User: A phenylalanine sits in a surface loop of thioredoxin from Oceanotoga, at the site a 94-residue minibinder is designed to cover.

The target sequence is: MNLKYFISENCGVCHAMEPKIKKIAEELKINFEVFEISKNKEISGQLLIFTVPVLILFNDNLEIKRWVRNFSMIELKKYLIDYKSYFI

The starting binder is: YFDEEFFENAFEYLLSPKISEAARRRIVETLVRALARHLGVDPDHRLVRRARRALRRAARRRSSGVAEFRRAFASYKGGPAERFSRIVERLARA

How do the two fit together?

Advisor: Structures and outcomes here are all computed, so each verdict reflects a modelled interface rather than an experiment. That phenylalanine is target Phe50, and the binder's first two helices surround it with Phe6, Asn9, Ala10, Tyr13, Ile27 and Thr30. Nearby, binder Asp3 and Glu5 form salt bridges with target Arg69, and binder Glu12 pairs with target Lys41. This binder is the first working design, and each mutant is compared with the working design of the moment.

User: What happens with Glu5 to Val in the binder's first helix, together with Arg26 to Ile in its second?

Advisor: Predicted affinity decreases sharply. Besides its salt bridge, Glu5 rests against target Thr51, while Arg26 hydrogen-bonds to the backbone of target Gln46 and lies against Leu48. Neither hydrophobic replacement can make those polar bonds. The mutant has no reliable placement, and the blame cannot be divided between the mutations. Both are dropped.

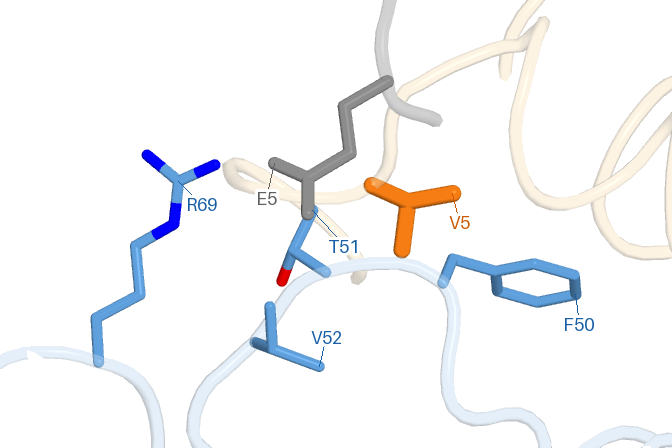
Glu5 to Val, overlaid on the earlier pose near target Thr51 and Arg69, with the old side chain gray, the new one orange and target residues blue. Dashes in these pictures mark polar contacts in a single prediction; some don't hold up in repeat predictions, and the text doesn't count them.

User: And Arg26 to His alone?

Advisor: Predicted binding is much weaker, so Arg26 stays. The mutant's position on the target is uncertain, but histidine is probably too short to reach the backbone of target Gln46 while also lying along Leu48.

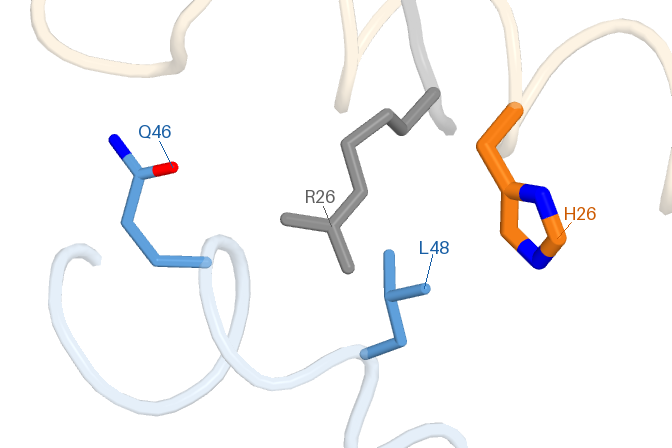
Arg26 to His, beside target Gln46 and Leu48.

User: What about Tyr13 to Glu, in the first helix?

Advisor: This is predicted to be very harmful. Tyr13 touches target Lys41, Ser44, Gly45, Ile49 and Phe50, and hydrogen-bonds to the Ile49 backbone. Glutamate gives no dependable pose, plausibly because it puts a charge where a broad ring was sheltered. The working design is unchanged.

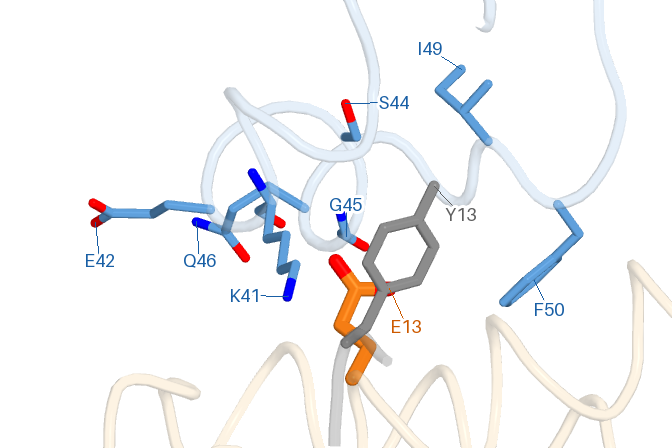
Tyr13 to Glu, overlaid on the earlier pose among target Lys41, Gly45, Ile49 and Phe50.

User: How does Asn9 to Tyr, in the same helix, fare?

Advisor: Predicted affinity is lower, and Asn9 is retained. Its small amide hydrogen-bonds to the backbone of target Phe50 while nestling against that residue. A bulky ring probably cannot do both, though the mutant's pose is too uncertain to confirm this.

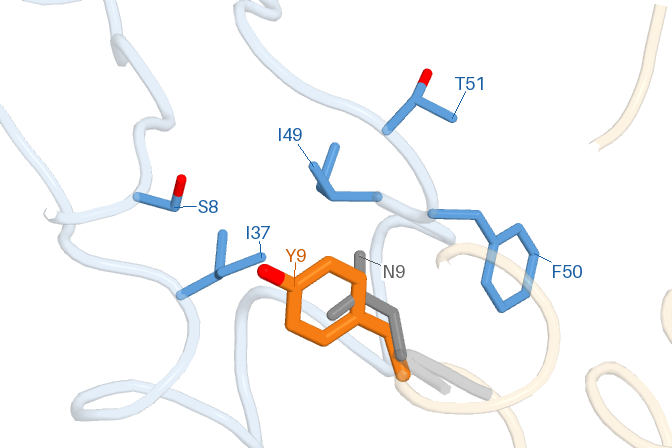
Asn9 to Tyr, overlaid on the earlier pose near target Ile37, Phe50 and Thr51.

User: What if Ile19, in the loop between those helices, goes to His, and Arg26 to Ser?

Advisor: Predicted binding is far weaker, and neither is kept. Ile19 covers target Gly45, a contact that may suit polar histidine poorly, and serine lacks arginine's reach toward target Gln46 and Leu48. With no trustworthy pose, either mutation or both could be responsible.

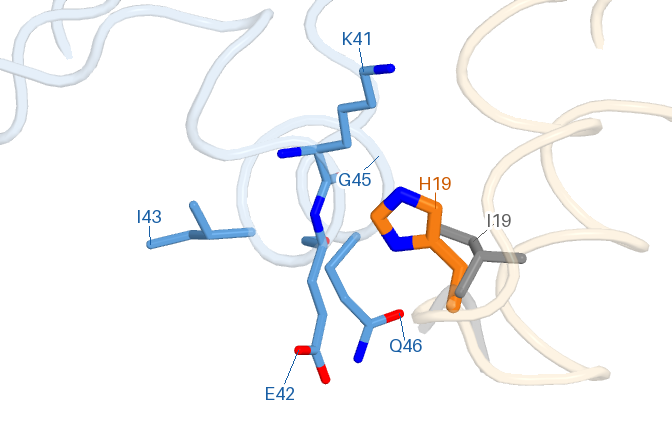
Ile19 to His, overlaid on the earlier pose near target Glu42, Gly45 and Gln46.

User: And Ile19 to Leu?

Advisor: Predicted affinity increases, and this mutant becomes the working design. Both side chains sit against target Gly45, so the contacts alone do not explain the gain. Glycine leaves the helix backbone exposed, and leucine's different branching may fit that shallow surface better.

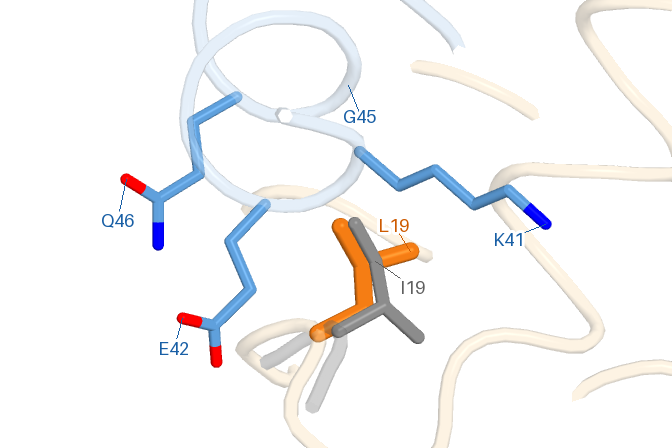
Ile19 to Leu, beside target Glu42, Gly45 and Gln46.

User: What does Ala23 to Glu do in the second helix?

Advisor: It lowers predicted affinity greatly and is discarded. Ala23 lies against target Gln46, where there may be little room for a longer, charged side chain. The mutant cannot be placed with confidence.

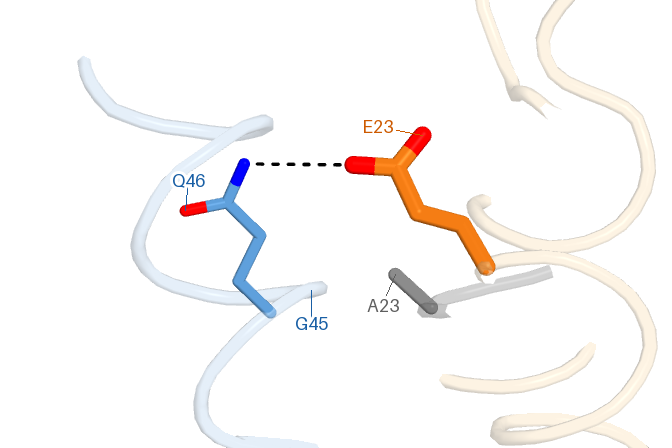
Ala23 to Glu, beside target Gly45 and Gln46.

User: How about Tyr13 to Ile?

Advisor: Predicted binding is weaker, so tyrosine remains. Isoleucine still touches target Lys41 and Phe50 but loses Ser44, Gly45 and Ile49, including the backbone hydrogen bond. Elsewhere, binder Glu12 gains packing against target Lys41, and binder Lys18 leaves target Glu42. Hydrophobic character apparently replaces only part of what tyrosine offers.

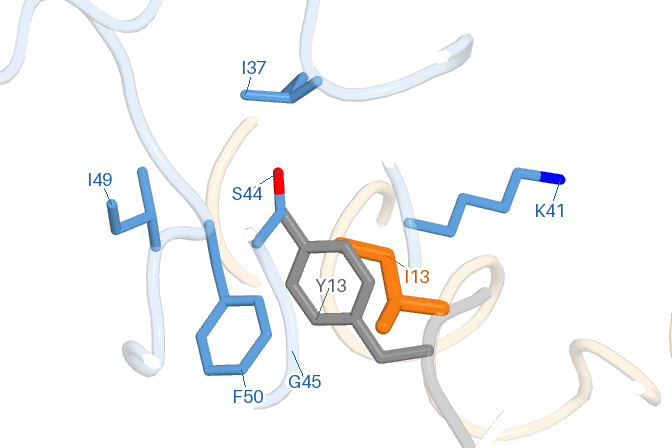
Tyr13 to Ile, among target Lys41, Ser44, Gly45, Ile49 and Phe50.

User: And Tyr13 to Asn?

Advisor: Predicted affinity is much lower, and the working design stands. No convincing pose emerges. Asparagine can form hydrogen bonds, but it is probably too short to reach the backbone of target Ile49 or fill the space beside Phe50.

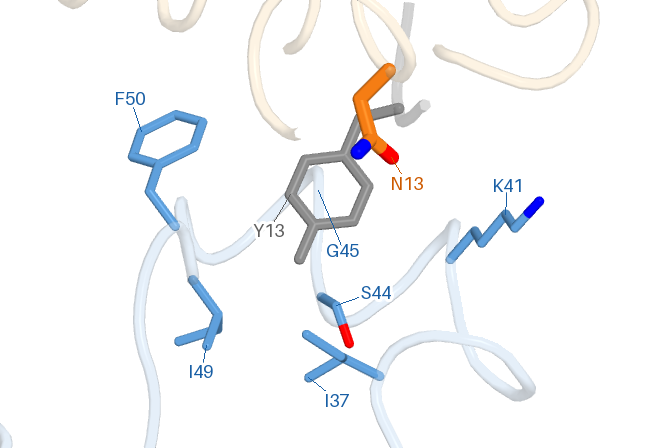
Tyr13 to Asn, overlaid on the earlier pose among target Lys41, Ile49 and Phe50.

User: What comes of Glu5 to Ala with Ala10 to Met, both in the first helix?

Advisor: The pair is predicted to be very harmful and is left behind. In the working design, Glu5 meets target Thr51 and Ala10 sits against Phe50. Alanine could forfeit the first contact and methionine could crowd the second, but the pose is unresolved and neither effect is isolated.

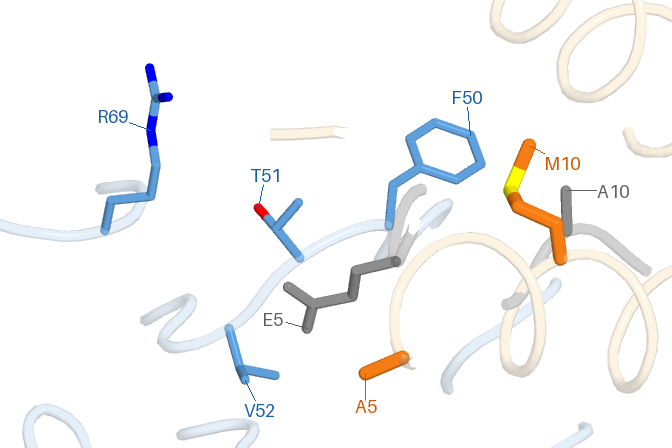
Glu5 to Ala and Ala10 to Met, near target Phe50, Thr51, Val52 and Arg69.

User: What about Ser16 to Tyr, in the loop after the first helix, with Val88 to Ala in the fifth helix?

Advisor: Predicted binding is much stronger, and both mutations enter the working design. Serine only grazes target Lys41 and Glu42, whereas tyrosine settles against both, perhaps using their carbon-rich stems as a platform. Binder Lys18 loses contact with target Glu42, as does binder Ile27 with target Gly45. Position 88 has no persistent target contact before or after, so Tyr16 is the likelier source of the gain, though no mutant separates the two.

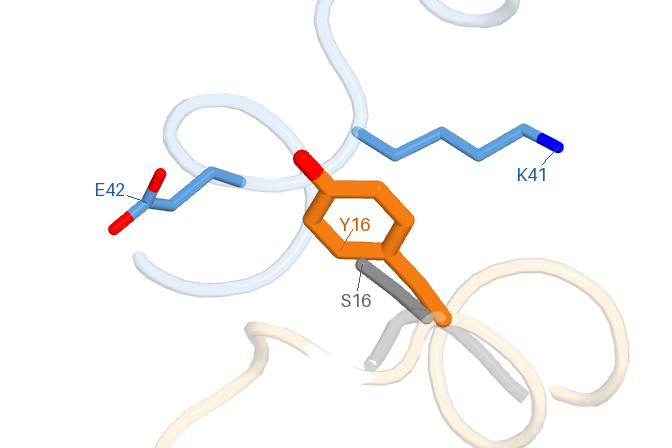
Ser16 to Tyr, beside target Lys41 and Glu42.

User: On this background, what does Tyr13 to Ile do?

Advisor: Predicted affinity decreases steeply, and Tyr13 stays. Isoleucine reaches target Lys41, Ser44 and Phe50 but gives up Gly45 and Ile49. Binder Glu5 loses target Thr51 and a hydrogen bond to the Val52 backbone, and binder Leu19 comes off target Gly45. New packing of binder Glu12 on target Lys41 and binder Ile27 on target Gly45 does not compensate. Tyrosine may therefore help seat its neighbours too.

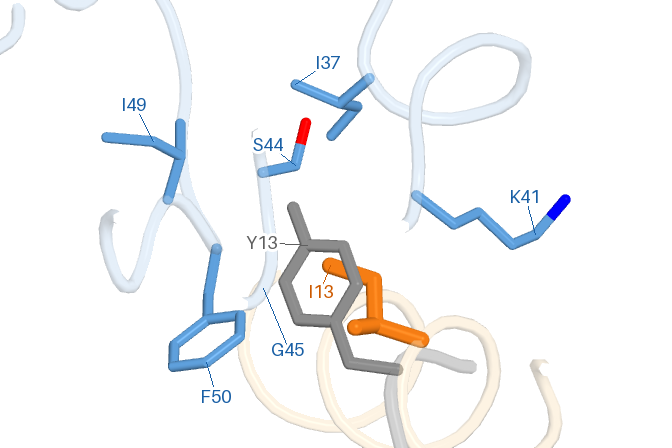
Tyr13 to Ile, with target Lys41, Ser44, Gly45, Ile49 and Phe50.

User: And Tyr13 to Met, with Ile27 to Leu in the second helix?

Advisor: Predicted binding is far weaker, so neither carries forward. Both original residues touch target Phe50, and the mutant has no clear placement. Methionine lacks tyrosine's ring and hydroxyl, while leucine may reshape the pocket, but their separate effects are unknown.

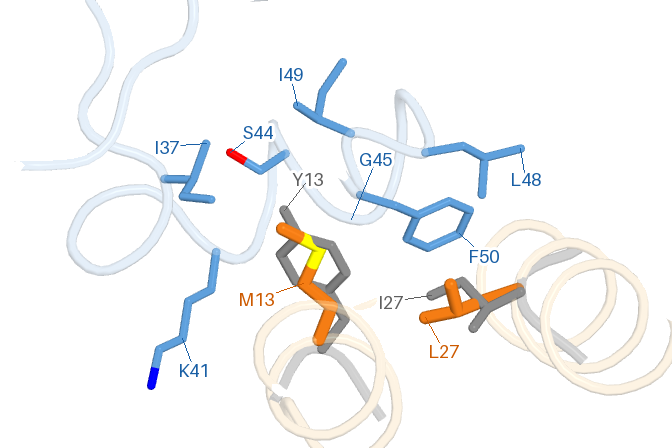
Tyr13 to Met and Ile27 to Leu, near target Gly45, Leu48, Ile49 and Phe50.

User: How does Tyr13 to Ile fare alongside Tyr16 to His?

Advisor: Predicted affinity is much lower, and both tyrosines remain. His16 preserves contact with target Lys41 and Glu42, but Ile13 again misses Gly45 and Ile49. Binder Glu5 loses target Thr51 and Val52, and binder Ala23 loses target Gln46, although binder Asn9 picks up target Ile37. Tyr13 to Ile alone is already very costly, so this says little about histidine.

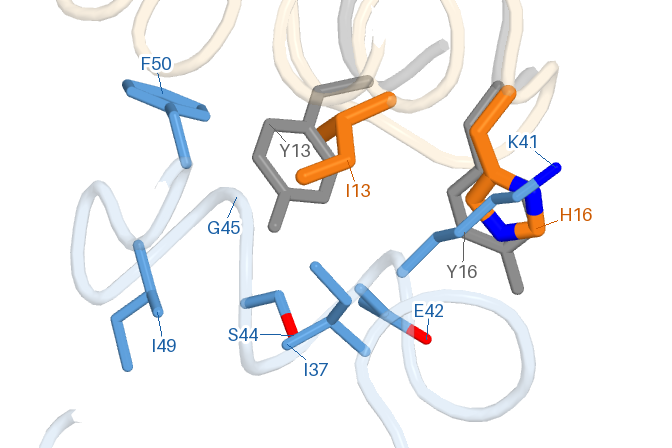
Tyr13 to Ile and Tyr16 to His, near target Lys41, Glu42, Ile49 and Phe50.

User: What about Tyr1 to Gln, at the binder's N-terminus?

Advisor: It is predicted to be helpful and joins the working design. Tyr1 leans on target Arg69, whereas glutamine merely brushes Thr51. These contacts offer no clear reason for the improvement.

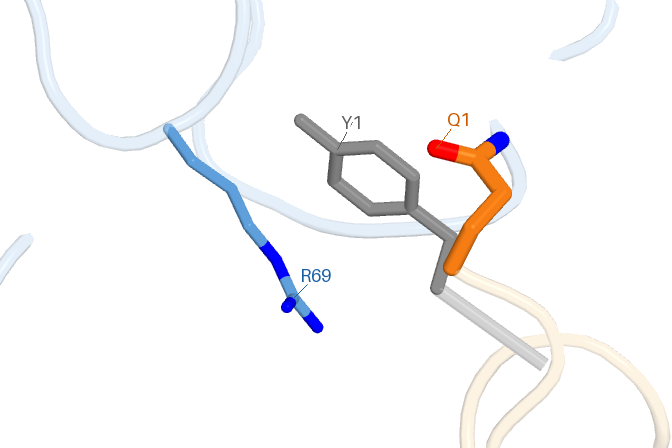
Tyr1 to Gln, near target Arg69.

User: And Tyr13 to Ile with Pro17 to Ala, in the loop after the first helix?

Advisor: Predicted affinity decreases greatly, and neither is adopted. Proline has no lasting target contact, while alanine meets target Lys41 and Glu42. Binder Lys18 and Leu19 also engage target Glu42, and binder Phe6 reaches target Thr51. However, Ile13 loses target Gly45 and Ile49, and binder Tyr16, Ala23 and Arg26 lose their packing on target Glu42, Gln46 and Leu48, respectively. The loop seems to settle differently without making up for those losses.

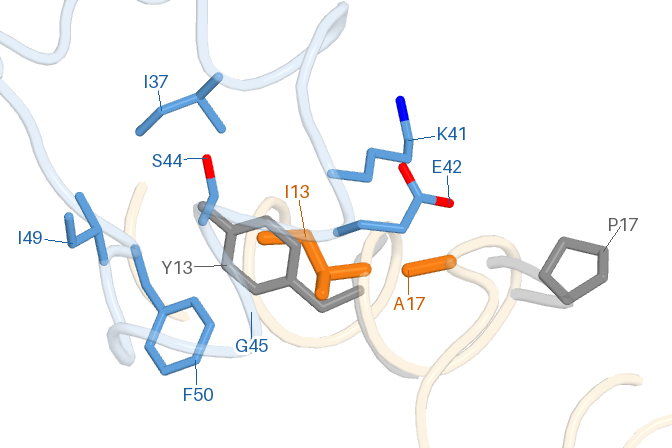
Tyr13 to Ile and Pro17 to Ala, near target Lys41, Glu42, Gly45 and Phe50.

User: Which design is best overall?

Advisor: The one carrying Tyr1 to Gln, Ser16 to Tyr, Ile19 to Leu and Val88 to Ala. Its predicted binding is much stronger than the starting binder's, and its interface is modelled with confidence.

Its sequence is: QFDEEFFENAFEYLLYPKLSEAARRRIVETLVRALARHLGVDPDHRLVRRARRALRRAARRRSSGVAEFRRAFASYKGGPAERFSRIAERLARA

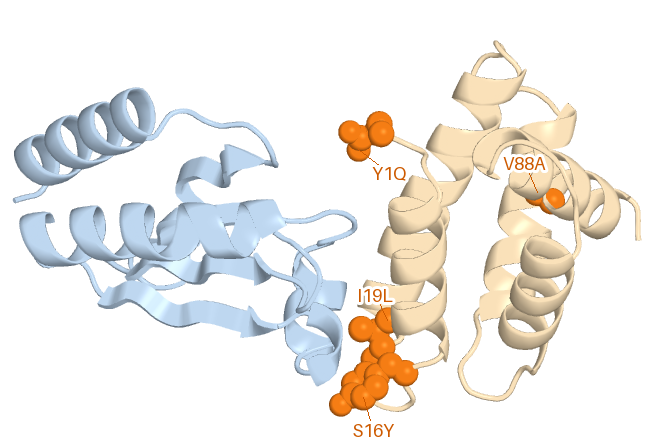
The whole final complex, with the target pale blue, the binder pale orange and side chains that differ from the start as orange spheres.

User: What does this target want from a binder?

Advisor: The predictions favor a snug pocket around target Phe50, built from binder Phe6, Asn9, Ala10, Tyr13, Ile27 and Thr30. Tyrosine at 13 is the best-supported choice: it spans the target's helix and loop, and every mutant replacing it has lower predicted affinity. Binder Asn9, Tyr13 and Arg26 each combine packing with a hydrogen bond to target backbone, which appears to demand the right length as well as the right chemistry.

Along the target's helix, the predictions favor binder Leu19 over target Gly45, small Ala23 against target Gln46 and, probably, aromatic Tyr16 across target Lys41 and Glu42. The best design also keeps acidic Asp3 and Glu12 opposite target Arg69 and Lys41, and Glu5 beside target Thr51 and Val52. In the binder, the predictions argue against shortening Arg26, putting a large ring at 9 or a long charged side chain at 23, and above all giving up Tyr13.